Researcher: What surface does this minibinder cover on its target, a putative type III secretion system apparatus protein from Hamiltonella?

Target sequence: MTLVRLLNLKKNREQTLRRCISGSIKTQENLKWQTEGCRIKREQICEQLKKLTHWQGVLEANEFAEHKELFHSFYEQEREQLSKRNEFLMQLKQVEKKLQELQLLLKLNLIKQEKLRILIKDESNSY

Starting binder sequence: MSFSFPFSGLTKKEILKIMEKLRKIMLKIIEKIEKTDSEEELDKYEQQFDEVFDVIEELNRQAKS

Predicted complex (target, then binder):
């Protein structure tokens, strides 16, 4: 394998790394947006709980049973959103770690490309 | 049950006032539900909410009689 061919392989690897970094940044932005969406939905669910908690006077027995059913339905929705938020936060930490690794790999690849350019020049000059 | 019923001999007006105070406690519990990051704490707050609502239900029954 010639030094020029090896340099070209490293250039191809660079482009792959840059595409991966760009994709990971977009994934990071999407996860941040989804995490905020979960927060907003939890707020909306809690507003519905508050509305259901505001009644005046005396309620009929069937109305209390209906309130209990709705409370428990909202509990399940709130738990679902909390679980989703925590999952998105875990994925966000994984993407941030992947971005750090990809950025390091890109830096090392660029260093190796520069070393190859020097060796290619030296090889040409020795002849 | 961890919450005993402490109210007896009350007028309807007194019962309705206590129910209003308990609803305000339920509203404070909802604020904790919204802000918790822990499924264990969420379960605890939901249990507390149910307990307060059960007391309101009994008071409501007494106010109707």
């Amino acid at each position: 394998m010639t030094l020029v061919r090896l340099l070209n392989l490293k250039k191809n690897r660079e482009q792959t790394l840059r595409r991966c970094i760009s994709g990971s940044i977009k994934t990071q932005e999407n996860l941040k947006w989804q995490t905020e969406g979960c927060r907003i939905k939890r707020e909306q669910i809690c507003e519905q709980l508050k509305k259901l908690t505001h009644w005046q006077g005396v309620l009929e027995a069937n109305e209390f049973a209906e309130h209990k059913e709705l409370f428990h339905s909202f509990y399940e929705q709130e738990r679902e959103q909390l679980s989703k938020r925590n999952e998105f936060l875990m994925q966000l930490k994984q993407v941030e770690k992947k971005l750090q690794e990809l950025q390091l790999l890109l830096k090392l690849n660029l260093i190796k490309q520069e070393k190859l350019r020097i060796l290619i020049k030296d090889e040409s000059n020795s002849y | 049950m961890s919450f005993s019923f402490p109210f007896s001999g009350l007028t309807k007006k007194e019962i309705l006032k206590i129910m209003e105070k308990l609803r305000k406690i339920m509203l404070k519990i909802i604020e904790k539900i919204e802000k918790t990051d822990s499924e264990e704490e969420l379960d605890k707050y939901e249990q507390q909410f149910d307990e307060v609502f059960d007391v309101i239900e009994e008071l409501n029954r007494q106010a109707k009689s």

Modeller: Two binder helices lie across two target helices and the loop joining them. The middle of this surface is rich in aromatics, including Trp55, Phe64, Phe71 and Tyr75, while Arg42, Arg79 and Arg85 gather at one end. All structures and effects described here are computed, not measured. Each variant is compared with the parent, the best design so far.

Researcher: What does Glu34 to Leu do in the binder's first helix?

Modeller: It is strongly disfavored by the calculation. Glu34 rests against target Glu43 and Cys46, and its backbone hydrogen-bonds to target Arg42. Leucine keeps the packing and removes the like-charge pairing with Glu43, but the hydrogen bond disappears. This charged edge may suit a polar side chain better.

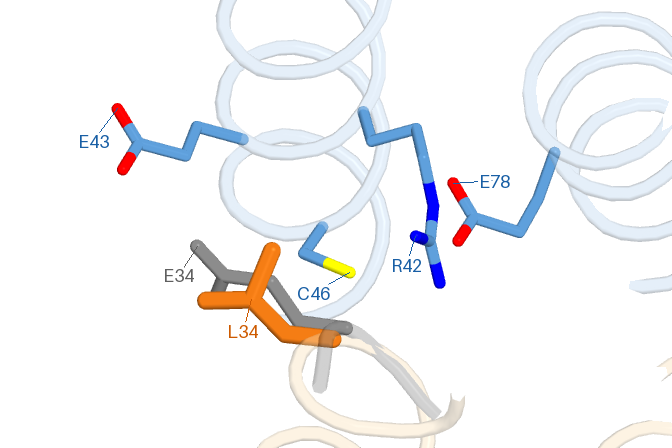
Glu34 to Leu near target Arg42, Glu43, Cys46 and Glu78, with the old side chain gray, the new one orange and target residues blue. These views use one predicted model apiece and draw its polar contacts as dashes; only those that persist from model to model count as bonds in the text.

Researcher: And Asp37 to Gln in the binder's loop, with Leu42 to Ile and Phe49 to Met in its second helix?

Modeller: That is a far poorer predicted binder. In the parent, Asp37 pairs with target Arg85, Leu42 lies against target Glu78, Arg79 and Leu82, and Phe49 meets target Phe71 and Tyr75. The variant has no reliable pose, so neither its contacts nor the substitution responsible can be identified.

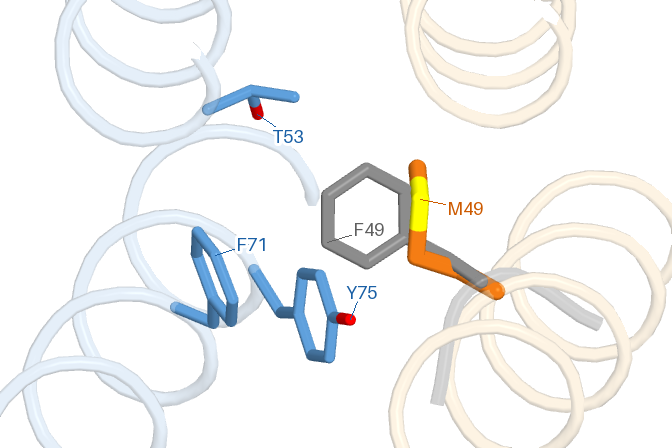
Phe49 to Met, overlaid on the parent's pose, with target Thr53, Phe71 and Tyr75.

Researcher: What about Asp37 to Gly alone?

Modeller: This is predicted to be beneficial, and it becomes the parent. The salt bridge to target Arg85 gives way to a hydrogen bond from the binder's backbone to target Asn86. Glycine's flexibility may let the loop settle in a way that outweighs the lost charge pair.

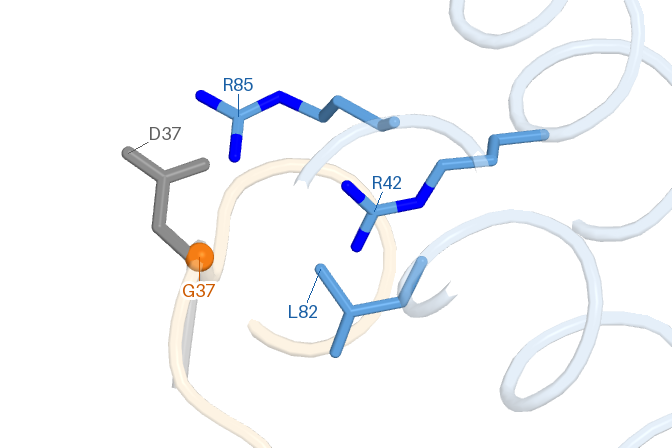
Asp37 to Gly with target Arg42, Leu82 and Arg85.

Researcher: How does Leu42 to Val fare?

Modeller: It is predicted to be harmful. Leucine reaches target Glu78, Arg79 and Leu82, whereas the shorter valine reaches only Leu82. Binder Glu34 also loses its backbone bond to target Arg42, and binder Glu46 comes close to the like-charged target Glu78. Leucine's length seems to matter here.

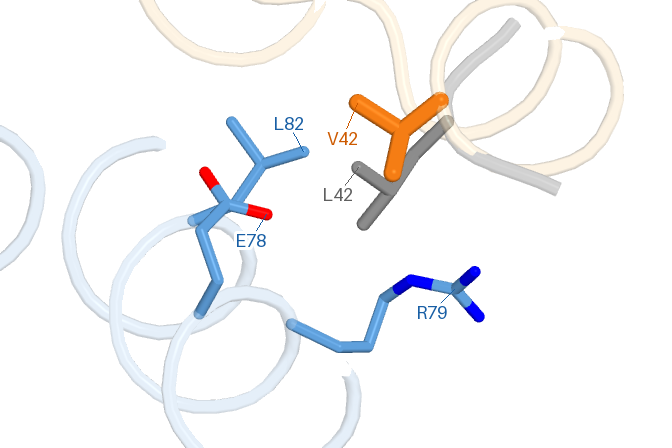
Leu42 to Val with target Glu78, Arg79 and Leu82.

Researcher: What happens with Glu46 to Ile, a turn further along that helix?

Modeller: The variant is a better predicted binder and takes over as parent. Isoleucine keeps the contact with target Tyr75 but gives up the salt bridge to target Arg79, and binder Asp50 and Phe53 each lose a histidine contact. No new contact explains the gain, though a nonpolar side chain plausibly suits the tyrosine ring better.

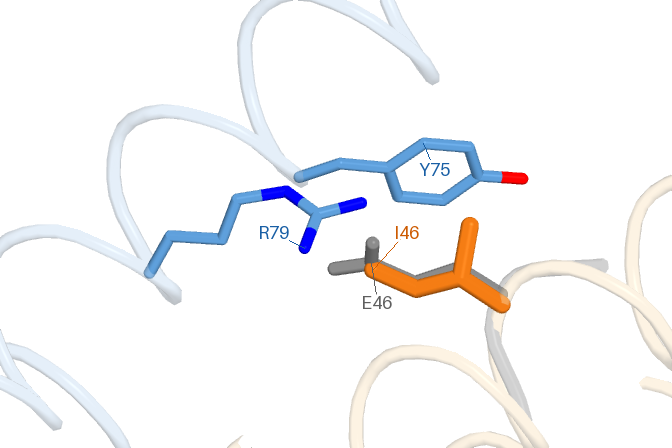
Glu46 to Ile with target Tyr75 and Arg79.

Researcher: Suppose Ile30 to Leu, Ile46 to Asn and Phe53 to Trp come together?

Modeller: The calculation strongly disfavors them. Leu30, in the first helix, keeps target Leu49 and Lys50 but loses Cys46. Asn46 still meets target Tyr75, now with a polar amide. The bulkier Trp53, in the second helix, trades target Phe71 for His67, and binder Met26 loses Phe71 too. The hydrophobic center may fit less well, but no single substitution can be blamed.

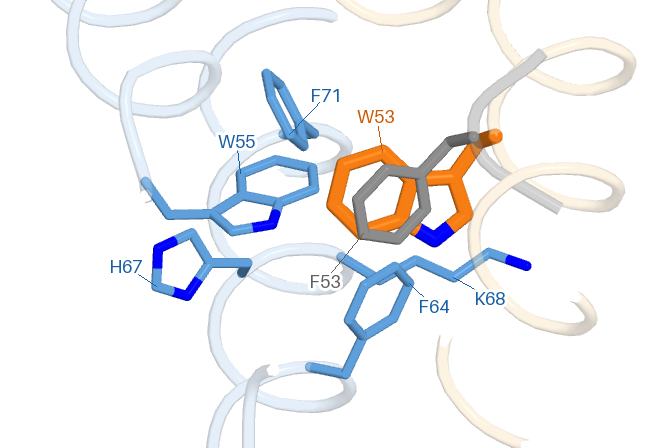
Phe53 to Trp with target Trp55, Phe64, His67, Lys68 and Phe71.

Researcher: And Glu34 to Leu with Thr36 to Met in the loop and Ile56 to Tyr in the second helix?

Modeller: These are predicted to be highly deleterious. Positions 34 and 36 keep their backbone bonds to target Arg42, and Tyr56 adds a hydrogen bond to target Trp55. However, Leu34 loses target Cys46, and binder Leu16, Arg23 and Met26 each shed a contact in or near the target's loop. Leu34 is a suspect from its earlier result, although a broken Arg42 bond cannot be the explanation here.

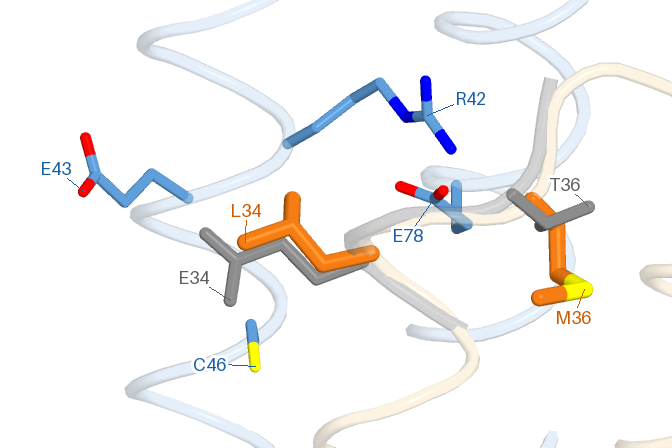
Glu34 to Leu and Thr36 to Met with target Arg42, Glu43, Cys46 and Glu78.

Researcher: What does Arg23 to Lys do in the first helix?

Modeller: It is predicted to be neutral, so the parent stays. Like arginine, lysine lies against target Trp55 and hydrogen-bonds to its backbone, though it loses target Thr53. Either long, positive side chain appears to serve.

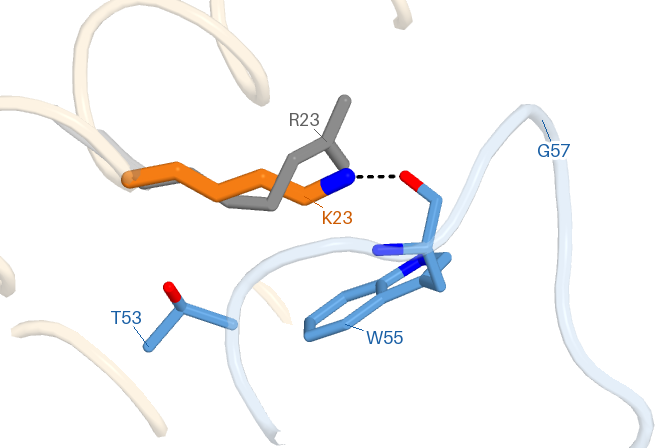
Arg23 to Lys with target Thr53, Trp55 and Gly57.

Researcher: And Asp50 to Glu in the second helix?

Modeller: The prediction hardly moves, and Asp50 remains. The longer acid still lies against target Tyr75 but no longer hydrogen-bonds to it, suggesting that this bond contributes little.

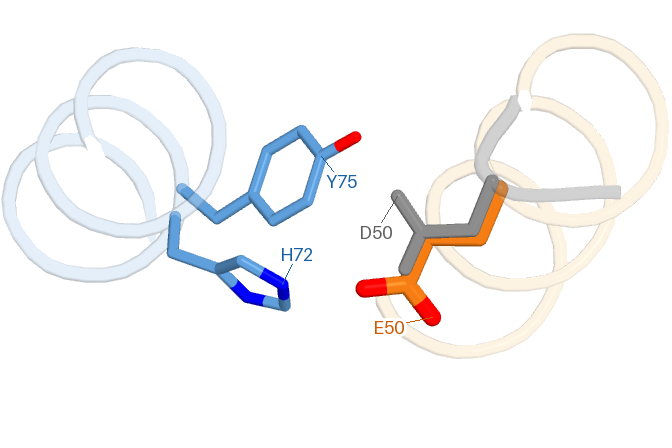
Asp50 to Glu with target His72 and Tyr75.

Researcher: What if Arg23 to Lys is joined by Ile33 to Met and Phe49 to His?

Modeller: The combination is favored by the calculation and becomes the parent. Lys23 holds arginine's contacts. Met33, in the first helix, shifts its packing from target Glu78 to Tyr75. His49 keeps phenylalanine's contacts with target Phe71 and Tyr75 and adds a hydrogen bond to the latter. Binder Ile46 also reaches target Arg79, and binder Asp50 regains target His72. Since Lys23 alone is neutral, a closer fit around Tyr75 is a plausible cause, but neither Met33 nor His49 is isolated.

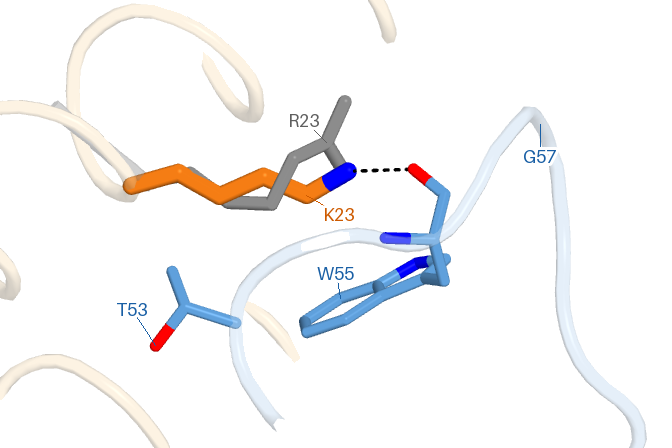
Arg23 to Lys with target Thr53, Trp55 and Gly57.

Researcher: How about Ile56 to Leu?

Modeller: It is predicted to be harmless, with no gain to carry forward. Isoleucine touches target Trp55 and Phe64, leucine only Phe64, so the tryptophan contact seems dispensable at this position.

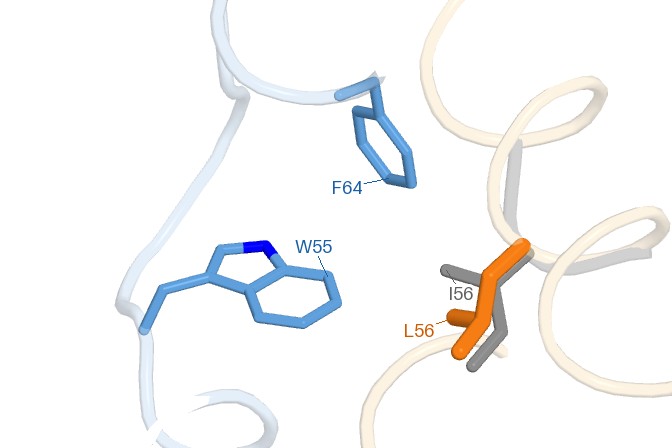
Ile56 to Leu with target Trp55 and Phe64.

Researcher: And its neighbor, Glu57 to Gln?

Modeller: The variant is about as good a predicted binder as the parent, which stays. Both side chains rest on target Phe64, a contact that apparently needs no charge.

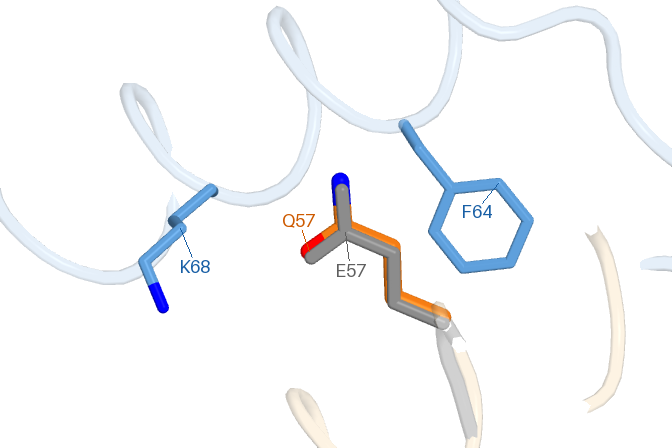
Glu57 to Gln with target Phe64 and Lys68.

Researcher: What does Asp50 to Glu do in the current parent?

Modeller: Again it is predicted to be neutral and is not kept. Glutamate preserves the hydrogen bond to target His72 and the packing on target Tyr75, but the backbone bond to Tyr75 goes. Binder Glu57 gains a salt bridge to target Lys68, with no evident net benefit.

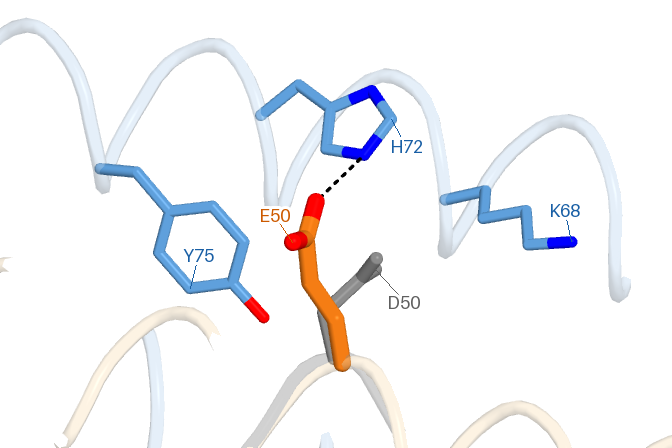
Asp50 to Glu with target Lys68, His72 and Tyr75.

Researcher: And Asp50 to Glu alongside Lys23 to Asp and Ile46 to Leu?

Modeller: This is a much poorer predicted binder, with no dependable placement on the target. Glu50 alone is tolerated, which points toward the other two. A short acid would be ill suited to replacing lysine's bond to the target Trp55 backbone, and leucine might fit target Tyr75 and Arg79 differently, but both ideas are conjecture.

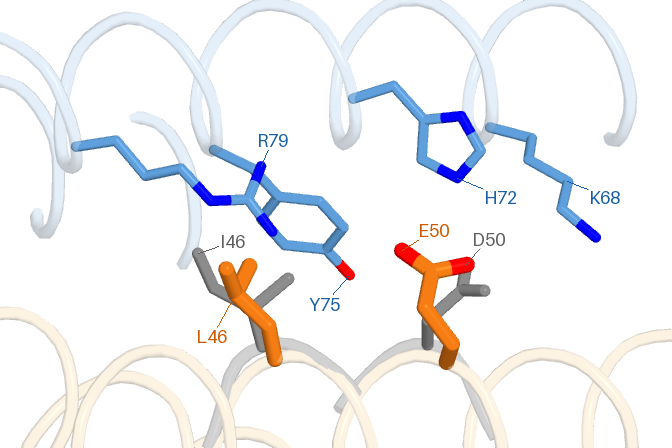
Asp50 to Glu and Ile46 to Leu, overlaid on the parent's pose, with target Lys68, His72, Tyr75 and Arg79.

Researcher: What about Lys35 to Met, at the end of the first helix?

Modeller: The calculation is indifferent, so Lys35 stays. Neither side chain makes lasting contact with the target, which probably explains why removing the charge matters little.

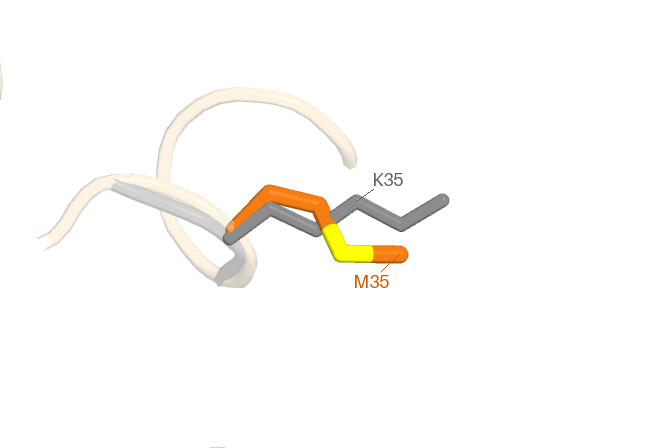
Lys35 to Met, with no target residue near enough to show.

Researcher: And Lys35 to Arg?

Modeller: That too is predicted to be neutral, leaving the parent unchanged. Arginine retains the charge but finds no stable partner on the target either.

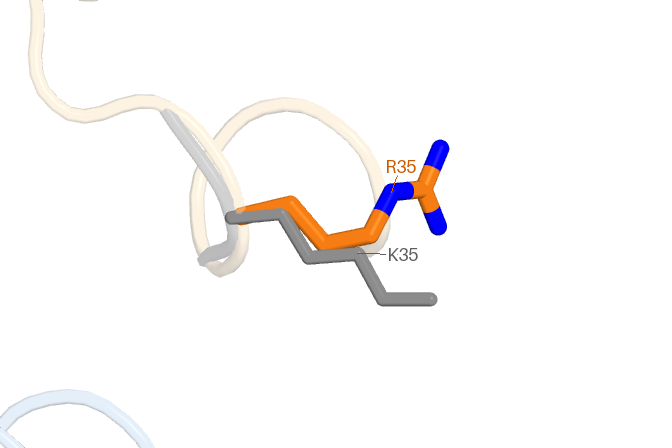
Lys35 to Arg, with no target residue near enough to show.

Researcher: What does Ser38 to Ile do in the binder's loop?

Modeller: It is predicted to be harmless but no help, and Ser38 stays. Both residues only graze target Leu82, so the extra nonpolar bulk seems to have little to cover.

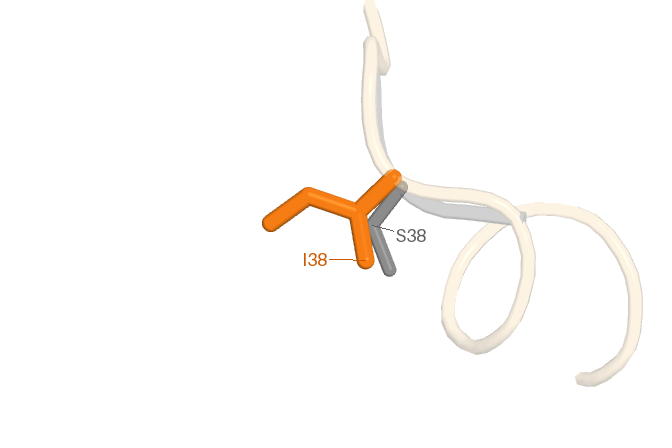
Ser38 to Ile, with no target residue near enough to show.

Researcher: Which design is best overall?

Modeller: The one carrying Arg23 to Lys, Ile33 to Met, Asp37 to Gly, Glu46 to Ile and Phe49 to His. It is a far better predicted binder than the start, and its interface is modelled with confidence.

Final binder sequence: MSFSFPFSGLTKKEILKIMEKLKKIMLKIIEKMEKTGSEEELDKYIQQHDEVFDVIEELNRQAKS

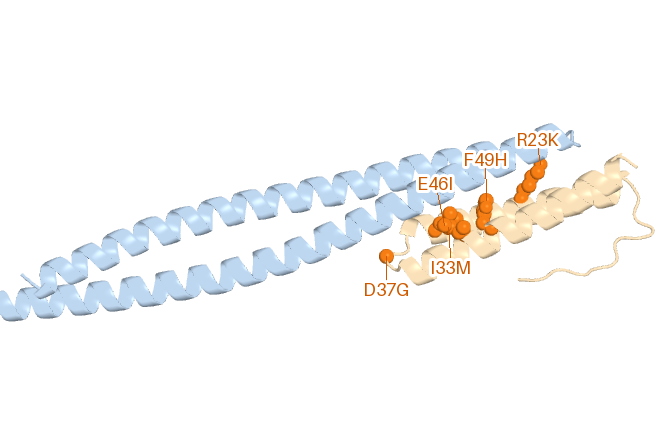
The final complex, with the target pale blue, the binder pale orange and side chains that differ from the start as orange spheres.

Researcher: So what does this target want from a binder?

Modeller: The predictions favor close packing around target Tyr75, with isoleucine over glutamate at binder position 46, Met33 and His49 as a set, and either acid at 50. Binder Phe53 fills the aromatic patch of target Trp55, Phe64 and Phe71, while binder Ile30 covers target Cys46, Leu49 and Lys50. Both appear central, though neither is changed alone.

Toward the target's arginines, the calculation prefers binder Leu42 for its reach, glycine at 37 and glutamate at 34. At the other end, lysine or arginine at binder position 23 engages the target Trp55 backbone. Binder positions 35 and 38 look permissive, and 56 and 57 accept conservative substitutions.

The predictions argue against leucine at 34 and a shorter side chain at 42. Aspartate at 23, asparagine at 46 and tryptophan at 53 warrant caution, though each appears only in a disfavored combination. A salt bridge need not be preserved for its own sake, since two of the favored substitutions give one up.